Researcher: The target is the small ribosomal subunit protein uS10 from Leishmaniinae, with this sequence: MDYPKKNQAAPAEGQTVRLTITSRNAKAVESVTSQLLTRARDEKVTIHGPVRLPTRTLKITTRKTPCGNGTNTWDTFELKIYKRIIDLHAPTEQVKKITSFTMESGVDVSITILDR

The starting design is a 64-residue minibinder: GEYLQIYVRIEDPEPVIIRFVIELVREIAIRKLGSEDVTVRYYLEIIDEEENIAELHMLFRSNN

This is the structural model for those sequences.
Amino acid sequence: MDYPKKNQAAPAEGQTVRLTITSRNAKAVESVTSQLLTRARDEKVTIHGPVRLPTRTLKITTRKTPCGNGTNTWDTFELKIYKRIIDLHAPTEQVKKITSFTMESGVDVSITILDR
Amino acid sequence: GEYLQIYVRIEDPEPVIIRFVIELVREIAIRKLGSEDVTVRYYLEIIDEEENIAELHMLFRSNN
């Protein structure tokens, strides 16, 4: 029986760190997520995810103000927000190393330290 | 100078979402004003605390 050992419960002295990847561009989110996963694997940290959160669709209704002859001009636009999370179990220094690269523009990566 | 006032209703406003909204509306304003050199002012008002709804008020002014 080839069962992995359970005593890998402390493979790194560190905290659980959550990376939240957010963008208006689905391809950009996937690209940055893949880059983060590859770098995390190269650093041999414990990885959980990626988890795809539900896509938010925001309806933006604009109202033109009367500084011209046009009145009551309404435009409606949609903004889709794509979000992914990756949880890493690593010290903060290692997380900074994993996230130290030039990311595609329009992508926001947020780093949150979870309790533990 | 020429200007646009734009109001956007945002449910569950998070800072990153507000930033993306401002970026999109700025792109729209540049097209409508015909100038890439625009000044923006904005503020956020909570309009429904129970439903967590905010209204983002934006003013775009052409510098030409």

Where do they meet?

Modeller: Mostly on the target's strands and adjoining loops. The binder's first strand runs past target R56, I60, T62 and T65. Its first helix lays nonpolar side chains over target I60, F77, L79 and I81, with salt bridges to target R24 and D75 nearby. All the structures and changes in binding here come from computation, not measurement.

Researcher: What does F20->M do in the binder's helix?

Modeller: Predicted affinity is essentially unchanged, so F20 stays. The phenylalanine rests against target T22, S23, R24 and I81, while methionine reaches only T22 and S23. A flexible nonpolar chain seems an adequate substitute for the ring.

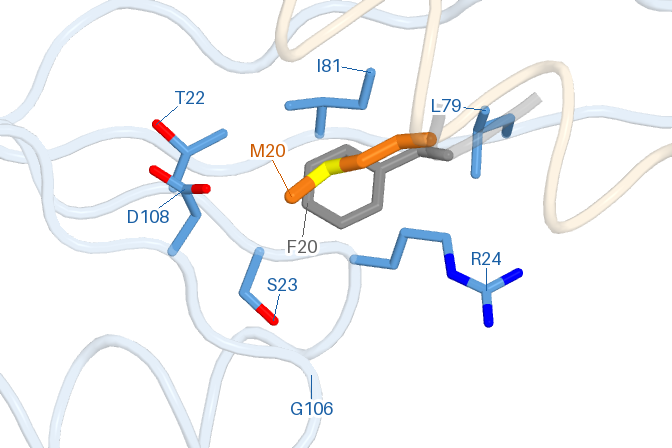
F20->M beside target T22, S23, R24 and I81, with the old side chain gray, the new one orange and target residues blue. Only one of the repeated predictions is pictured each time, with dashes for its possible hydrogen bonds; the description keeps to bonds found in a majority of the models.

Researcher: And L24->Y, one helical turn along?

Modeller: This variant is expected to be a stronger binder and becomes the best design so far. Leucine touches target R24, I60 and L79. Tyrosine keeps those contacts, extends to target F77 and E78, and hydrogen-bonds to the E78 backbone. The larger ring probably covers this largely nonpolar patch more fully. Elsewhere, binder Y3 and K32 gain hydrogen bonds to the target backbone at C67 and K64, respectively.

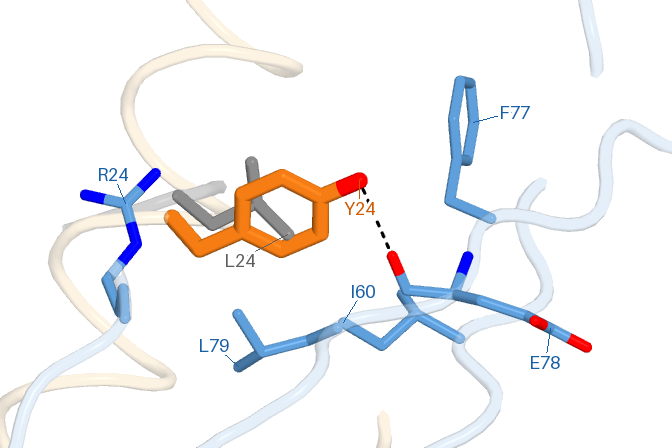
L24->Y among target R24, I60, F77, E78 and L79.

Researcher: With Y24 in place, what about V25->A together with E51->K?

Modeller: Predicted affinity increases, and both swaps are carried forward. In the helix, V25 touches target I60, whereas alanine has no steady contact. Loop position 51 has none with either side chain. Meanwhile, binder Y7 gains a backbone hydrogen bond with target T61 and a contact with target W74. A smaller residue at 25 may let the strand settle closer, but its effect cannot be separated from the charge reversal.

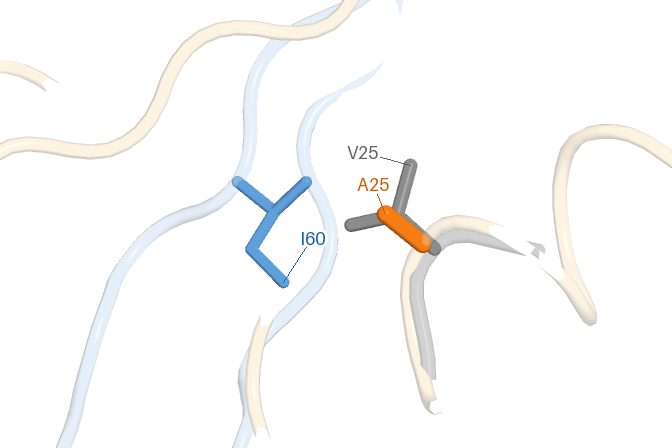
V25->A next to target I60.

Researcher: How does K32->Q fare, further along the helix?

Modeller: It comes out level in the prediction, so K32 remains. Lysine forms a salt bridge with target D75, lies against target T62 and F77, and hydrogen-bonds to the backbone of target K64. The glutamine residue has only a backbone hydrogen bond to K64. New contacts elsewhere, including a salt bridge from binder E2 to target K64, may compensate.

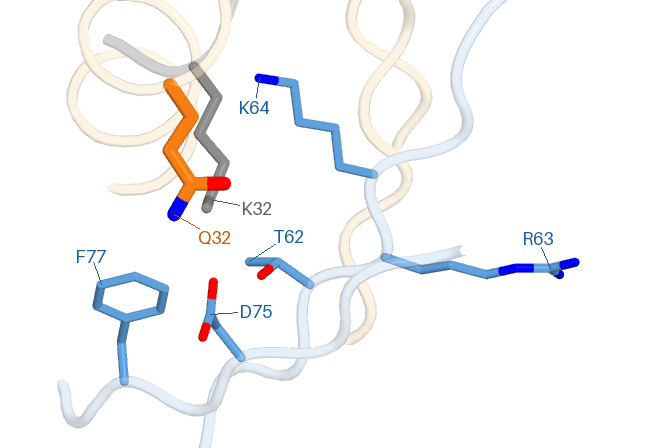
K32->Q with target T62, K64, D75 and F77.

Researcher: What happens with I6->A in the binder's first strand?

Modeller: The swap is predicted to strengthen binding, and it joins the best design so far. Both side chains touch target T62, so the differences lie around them. Binder Q5 trades its backbone hydrogen bond to target T62 for backbone pairing with target R63, while binder L4 and Y7 gain contacts with target R63 and T61. Less bulk plausibly lets the strands align better.

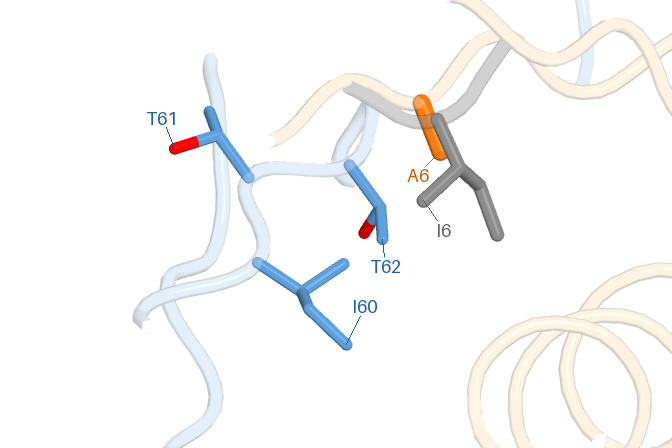
I6->A beside target I60, T61 and T62.

Researcher: What does F20->M do on this background?

Modeller: Again, predicted binding hardly moves, and F20 is kept. Both residues touch target T22, S23 and R24, with methionine contacting target I81 in place of D108. Binder E23 also loses its salt bridge to target R24, at no evident net cost.

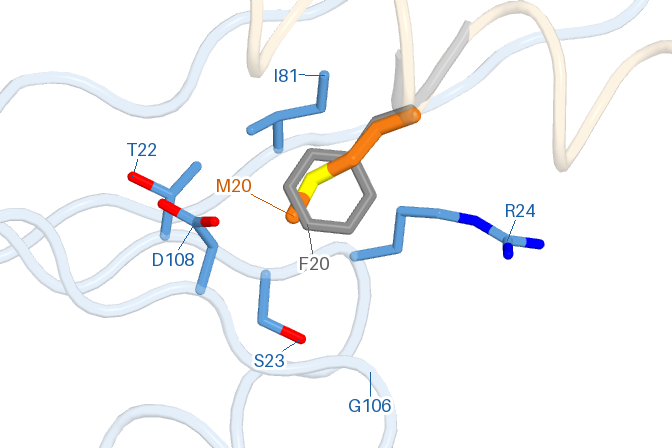
F20->M near target T22, S23, R24, I81 and D108.

Researcher: And Q5->P in the strand?

Modeller: It comes out neither ahead nor behind in the prediction, so Q5 stays. Proline preserves the backbone hydrogen bond with target R63, adds one to target T62, and nestles against target R63, C67 and W74. Proline often disrupts strands because it lacks an amide hydrogen, but this position appears to accommodate it.

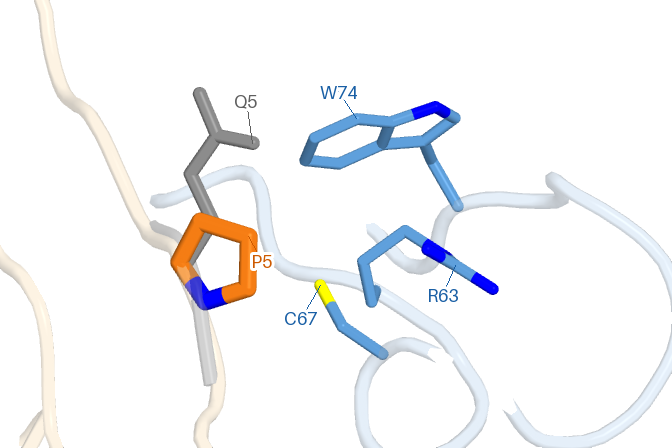
Q5->P with target R63, C67 and W74.

Researcher: What about L4->S in the strand, combined with F20->Y in the helix?

Modeller: The pair is predicted to impair binding and is dropped. Serine loses leucine's contact with target R63. Tyrosine still lies against target T22, S23 and R24, and adds hydrogen bonds to target D108 and the backbone of T22 and G106. Those bonds may not repay the cost of removing water from the hydroxyl, or the lost leucine may matter more. This variant cannot tell us which.

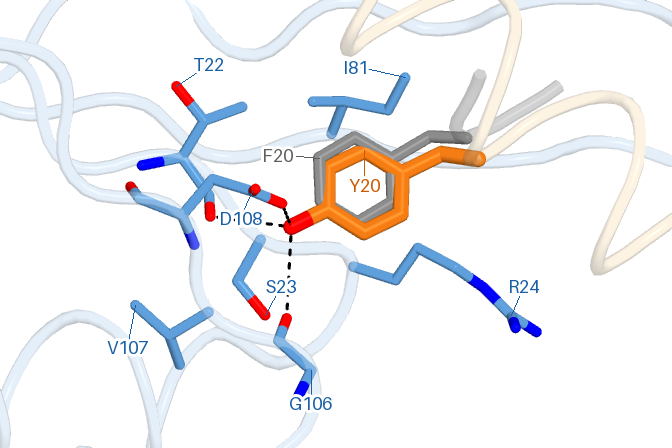
F20->Y among target T22, S23, R24, I81, G106 and D108.

Researcher: Suppose the helix takes both V21->Y and I28->V?

Modeller: Predicted affinity decreases sharply, and neither swap is kept. In the best design so far, V21 sits against target I60 and L79, and I28 against target F77. The variant cannot be placed reliably on the target, so there are no new contacts to interpret. Tyrosine may be too large for the valine's space, though shortening residue 28 could contribute.

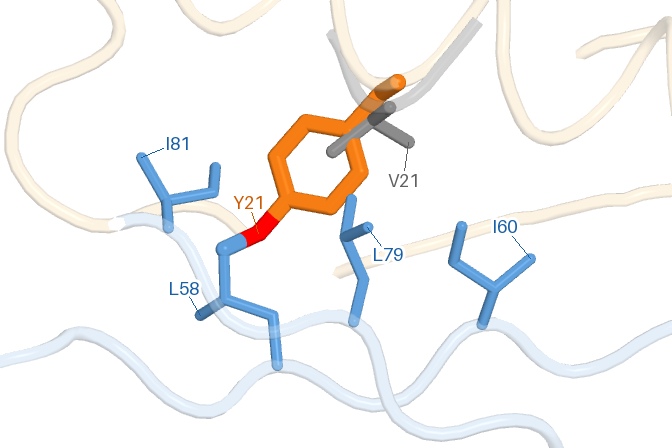
V21->Y with target L58, I60, L79 and I81.

Researcher: How about Y3->W, at the beginning of the strand?

Modeller: The variant is expected to bind about equally well, leaving Y3 in place. Either residue pairs its backbone with target C67, and tryptophan also leans against that cysteine. A backbone bond needs no particular ring, which may explain the tolerance.

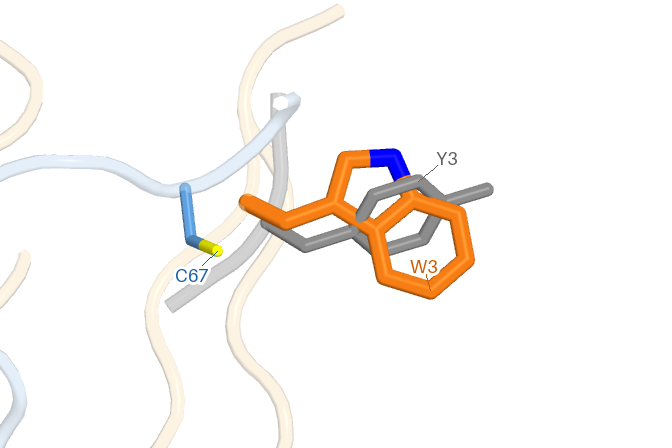
Y3->W next to target C67.

Researcher: What comes of Y24->V with L33->Y, both in the helix?

Modeller: This variant is expected to be a weaker binder and is set aside. Valine still touches target R24, I60 and L79, but loses target F77 and the hydrogen bond to the E78 backbone. At 33, leucine's contact with target P66 gives way to a tyrosine that only grazes target K64. Both swaps reduce nonpolar contact, so either could be responsible.

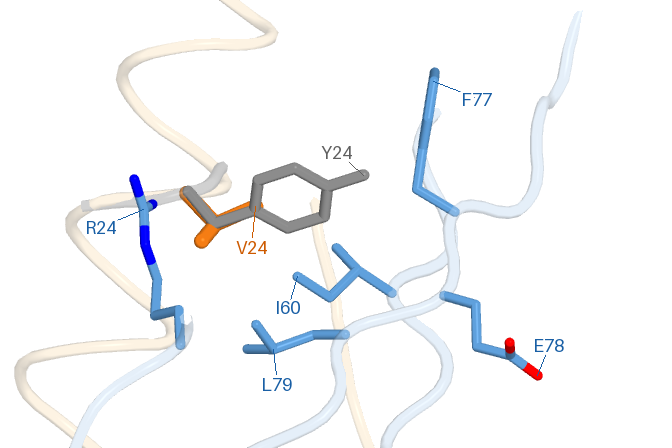
Y24->V among target R24, I60, F77, E78 and L79.

Researcher: And Y7->L in the strand, with R19->K in the helix?

Modeller: Predicted affinity holds about steady, and the best design so far is unchanged. Leucine keeps the backbone pairing with target T61 and the contact with target W74, though it no longer rests against T61. Lysine preserves arginine's salt bridge to target D108. Each replacement seems to supply the essential chemistry, a nonpolar surface at 7 and a positive charge at 19.

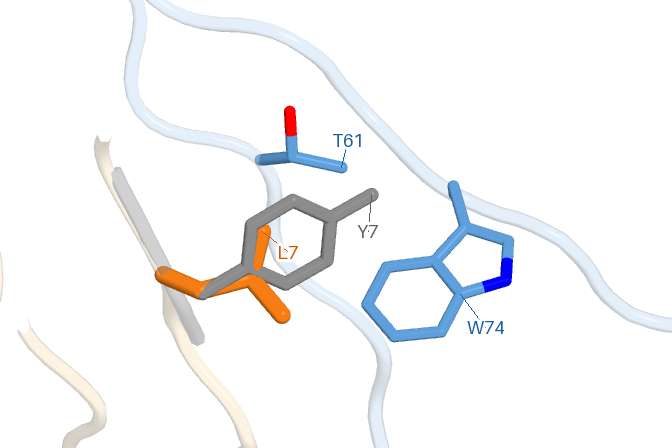
Y7->L beside target T61 and W74.

Researcher: What does I17->T do, early in the helix?

Modeller: It makes little difference to predicted binding, so I17 stays. Isoleucine touches target R56 and I81, while the smaller, polar threonine hydrogen-bonds to R56 instead. Binder D12 loses its own backbone hydrogen bond to that arginine. The gains and losses may roughly cancel.

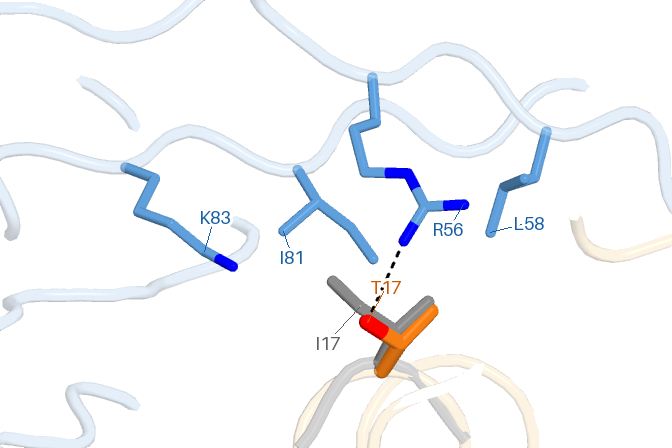
I17->T near target R56, L58, I81 and K83.

Researcher: What about V21->W?

Modeller: It comes out far behind in the prediction, and V21 is retained. Valine fits against target I60 and L79, whereas the tryptophan variant has no dependable bound arrangement. This time the swap stands alone, so the loss traces to position 21. Together with the tyrosine variant, it suggests a tight space where a large ring would keep the helix from seating.

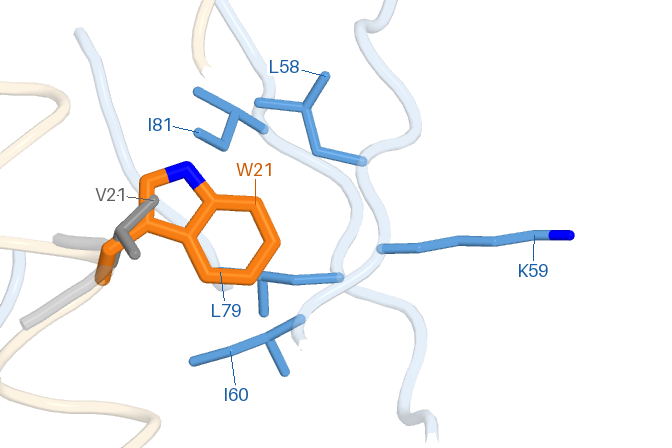
V21->W with target L58, K59, I60, L79 and I81.

Researcher: How does Q5->P fare alongside Y24->F?

Modeller: The prediction is about even, and neither swap is adopted. Proline again keeps the backbone pairing with target R63 and touches target R63, C67 and W74. Phenylalanine covers target R24, I60, F77, E78 and L79 without tyrosine's hydrogen bond. Since Q5->P alone is neutral, the ring at 24 probably matters more than its hydroxyl.

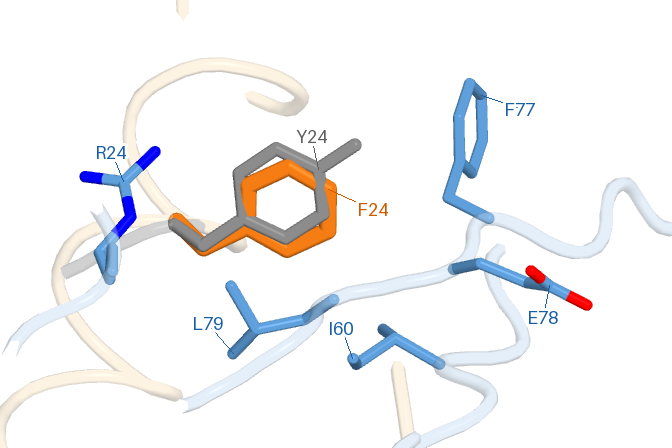
Y24->F among target R24, I60, F77, E78 and L79.

Researcher: And I10->E in the strand, with K32->W in the helix?

Modeller: Together they are predicted to weaken binding, so both are left out. Isoleucine only brushes target R56, while glutamate forms a salt bridge with it. Tryptophan rests against target K64 but gives up lysine's links to the target: the D75 salt bridge, the F77 contact and hydrogen bonds to the R63 and K64 backbone. Because K32->Q also loses that salt bridge without a net penalty, tryptophan's bulk or the new charge at 10 may be the likelier cause.

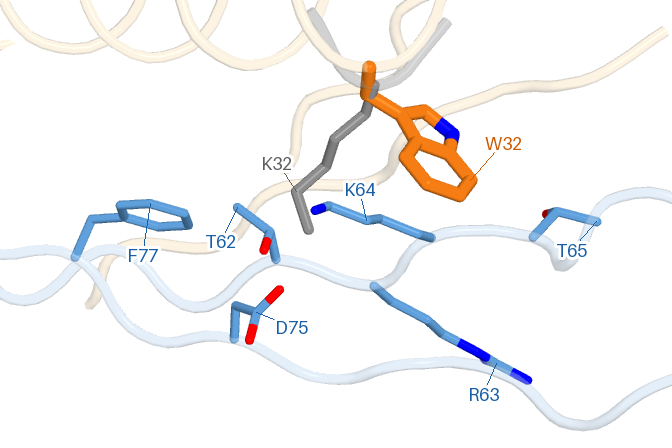
K32->W with target R63, K64, D75 and F77.

Researcher: What happens with L4->I in the strand?

Modeller: Predicted affinity is much the same, and L4 stays. Leucine touches target R63, while isoleucine meets target T65 and P66. A nonpolar side chain of this size apparently finds comparable contacts either way.

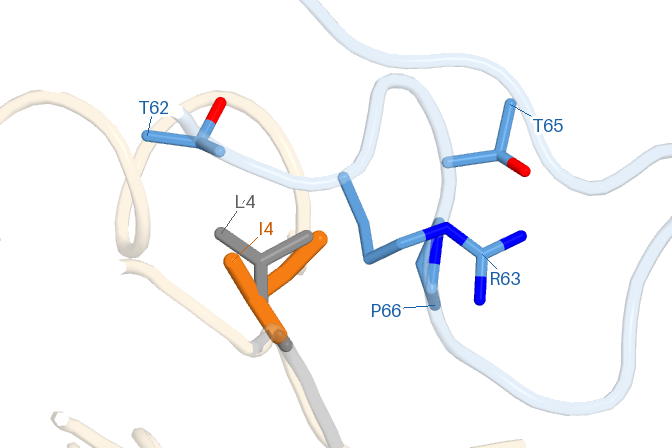
L4->I near target T62, R63, T65 and P66.

Researcher: Which design is best overall?

Modeller: The one carrying I6->A, L24->Y, V25->A and E51->K: GEYLQAYVRIEDPEPVIIRFVIEYAREIAIRKLGSEDVTVRYYLEIIDEEKNIAELHMLFRSNN

It is expected to be a far stronger binder than the starting design, and its interface is modelled with confidence.

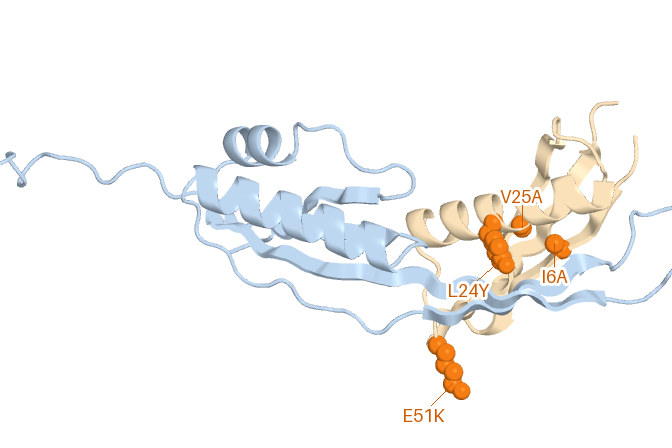
The whole final complex, with the target pale blue, the binder pale orange and side chains that differ from the start as orange spheres.

Researcher: So what does this target want from a binder?

Modeller: The predictions favor a strand that pairs with the target's backbone, beside a helix that covers its nonpolar patch. Binder positions 3, 5 and 7 make backbone hydrogen bonds with target C67, R63 and T61, and tolerate the side chains tried there. Alanine is favored over isoleucine at 6. It may also help at 25, although that swap appears only with E51->K.

On the helix, the predictions favor a compact nonpolar residue at 21, against target I60 and L79, and an aromatic ring at 24 that reaches target F77. Position 20 accepts phenylalanine or methionine against target T22 and S23. Around this core, binder E14 pairs with target K83, binder R19 with target D108, binder E23 and E27 with target R24, and binder K32 with target D75, though the bridges from 23 and 32 seem dispensable.

The clearest thing to avoid is a large aromatic residue at 21. Predicted binding also suffers with L4->S plus F20->Y, Y24->V plus L33->Y, and I10->E plus K32->W, with the blame unresolved within each pair. Overall, the predictions appear to reward side chains that fit the available space more consistently than extra hydrogen bonds or salt bridges.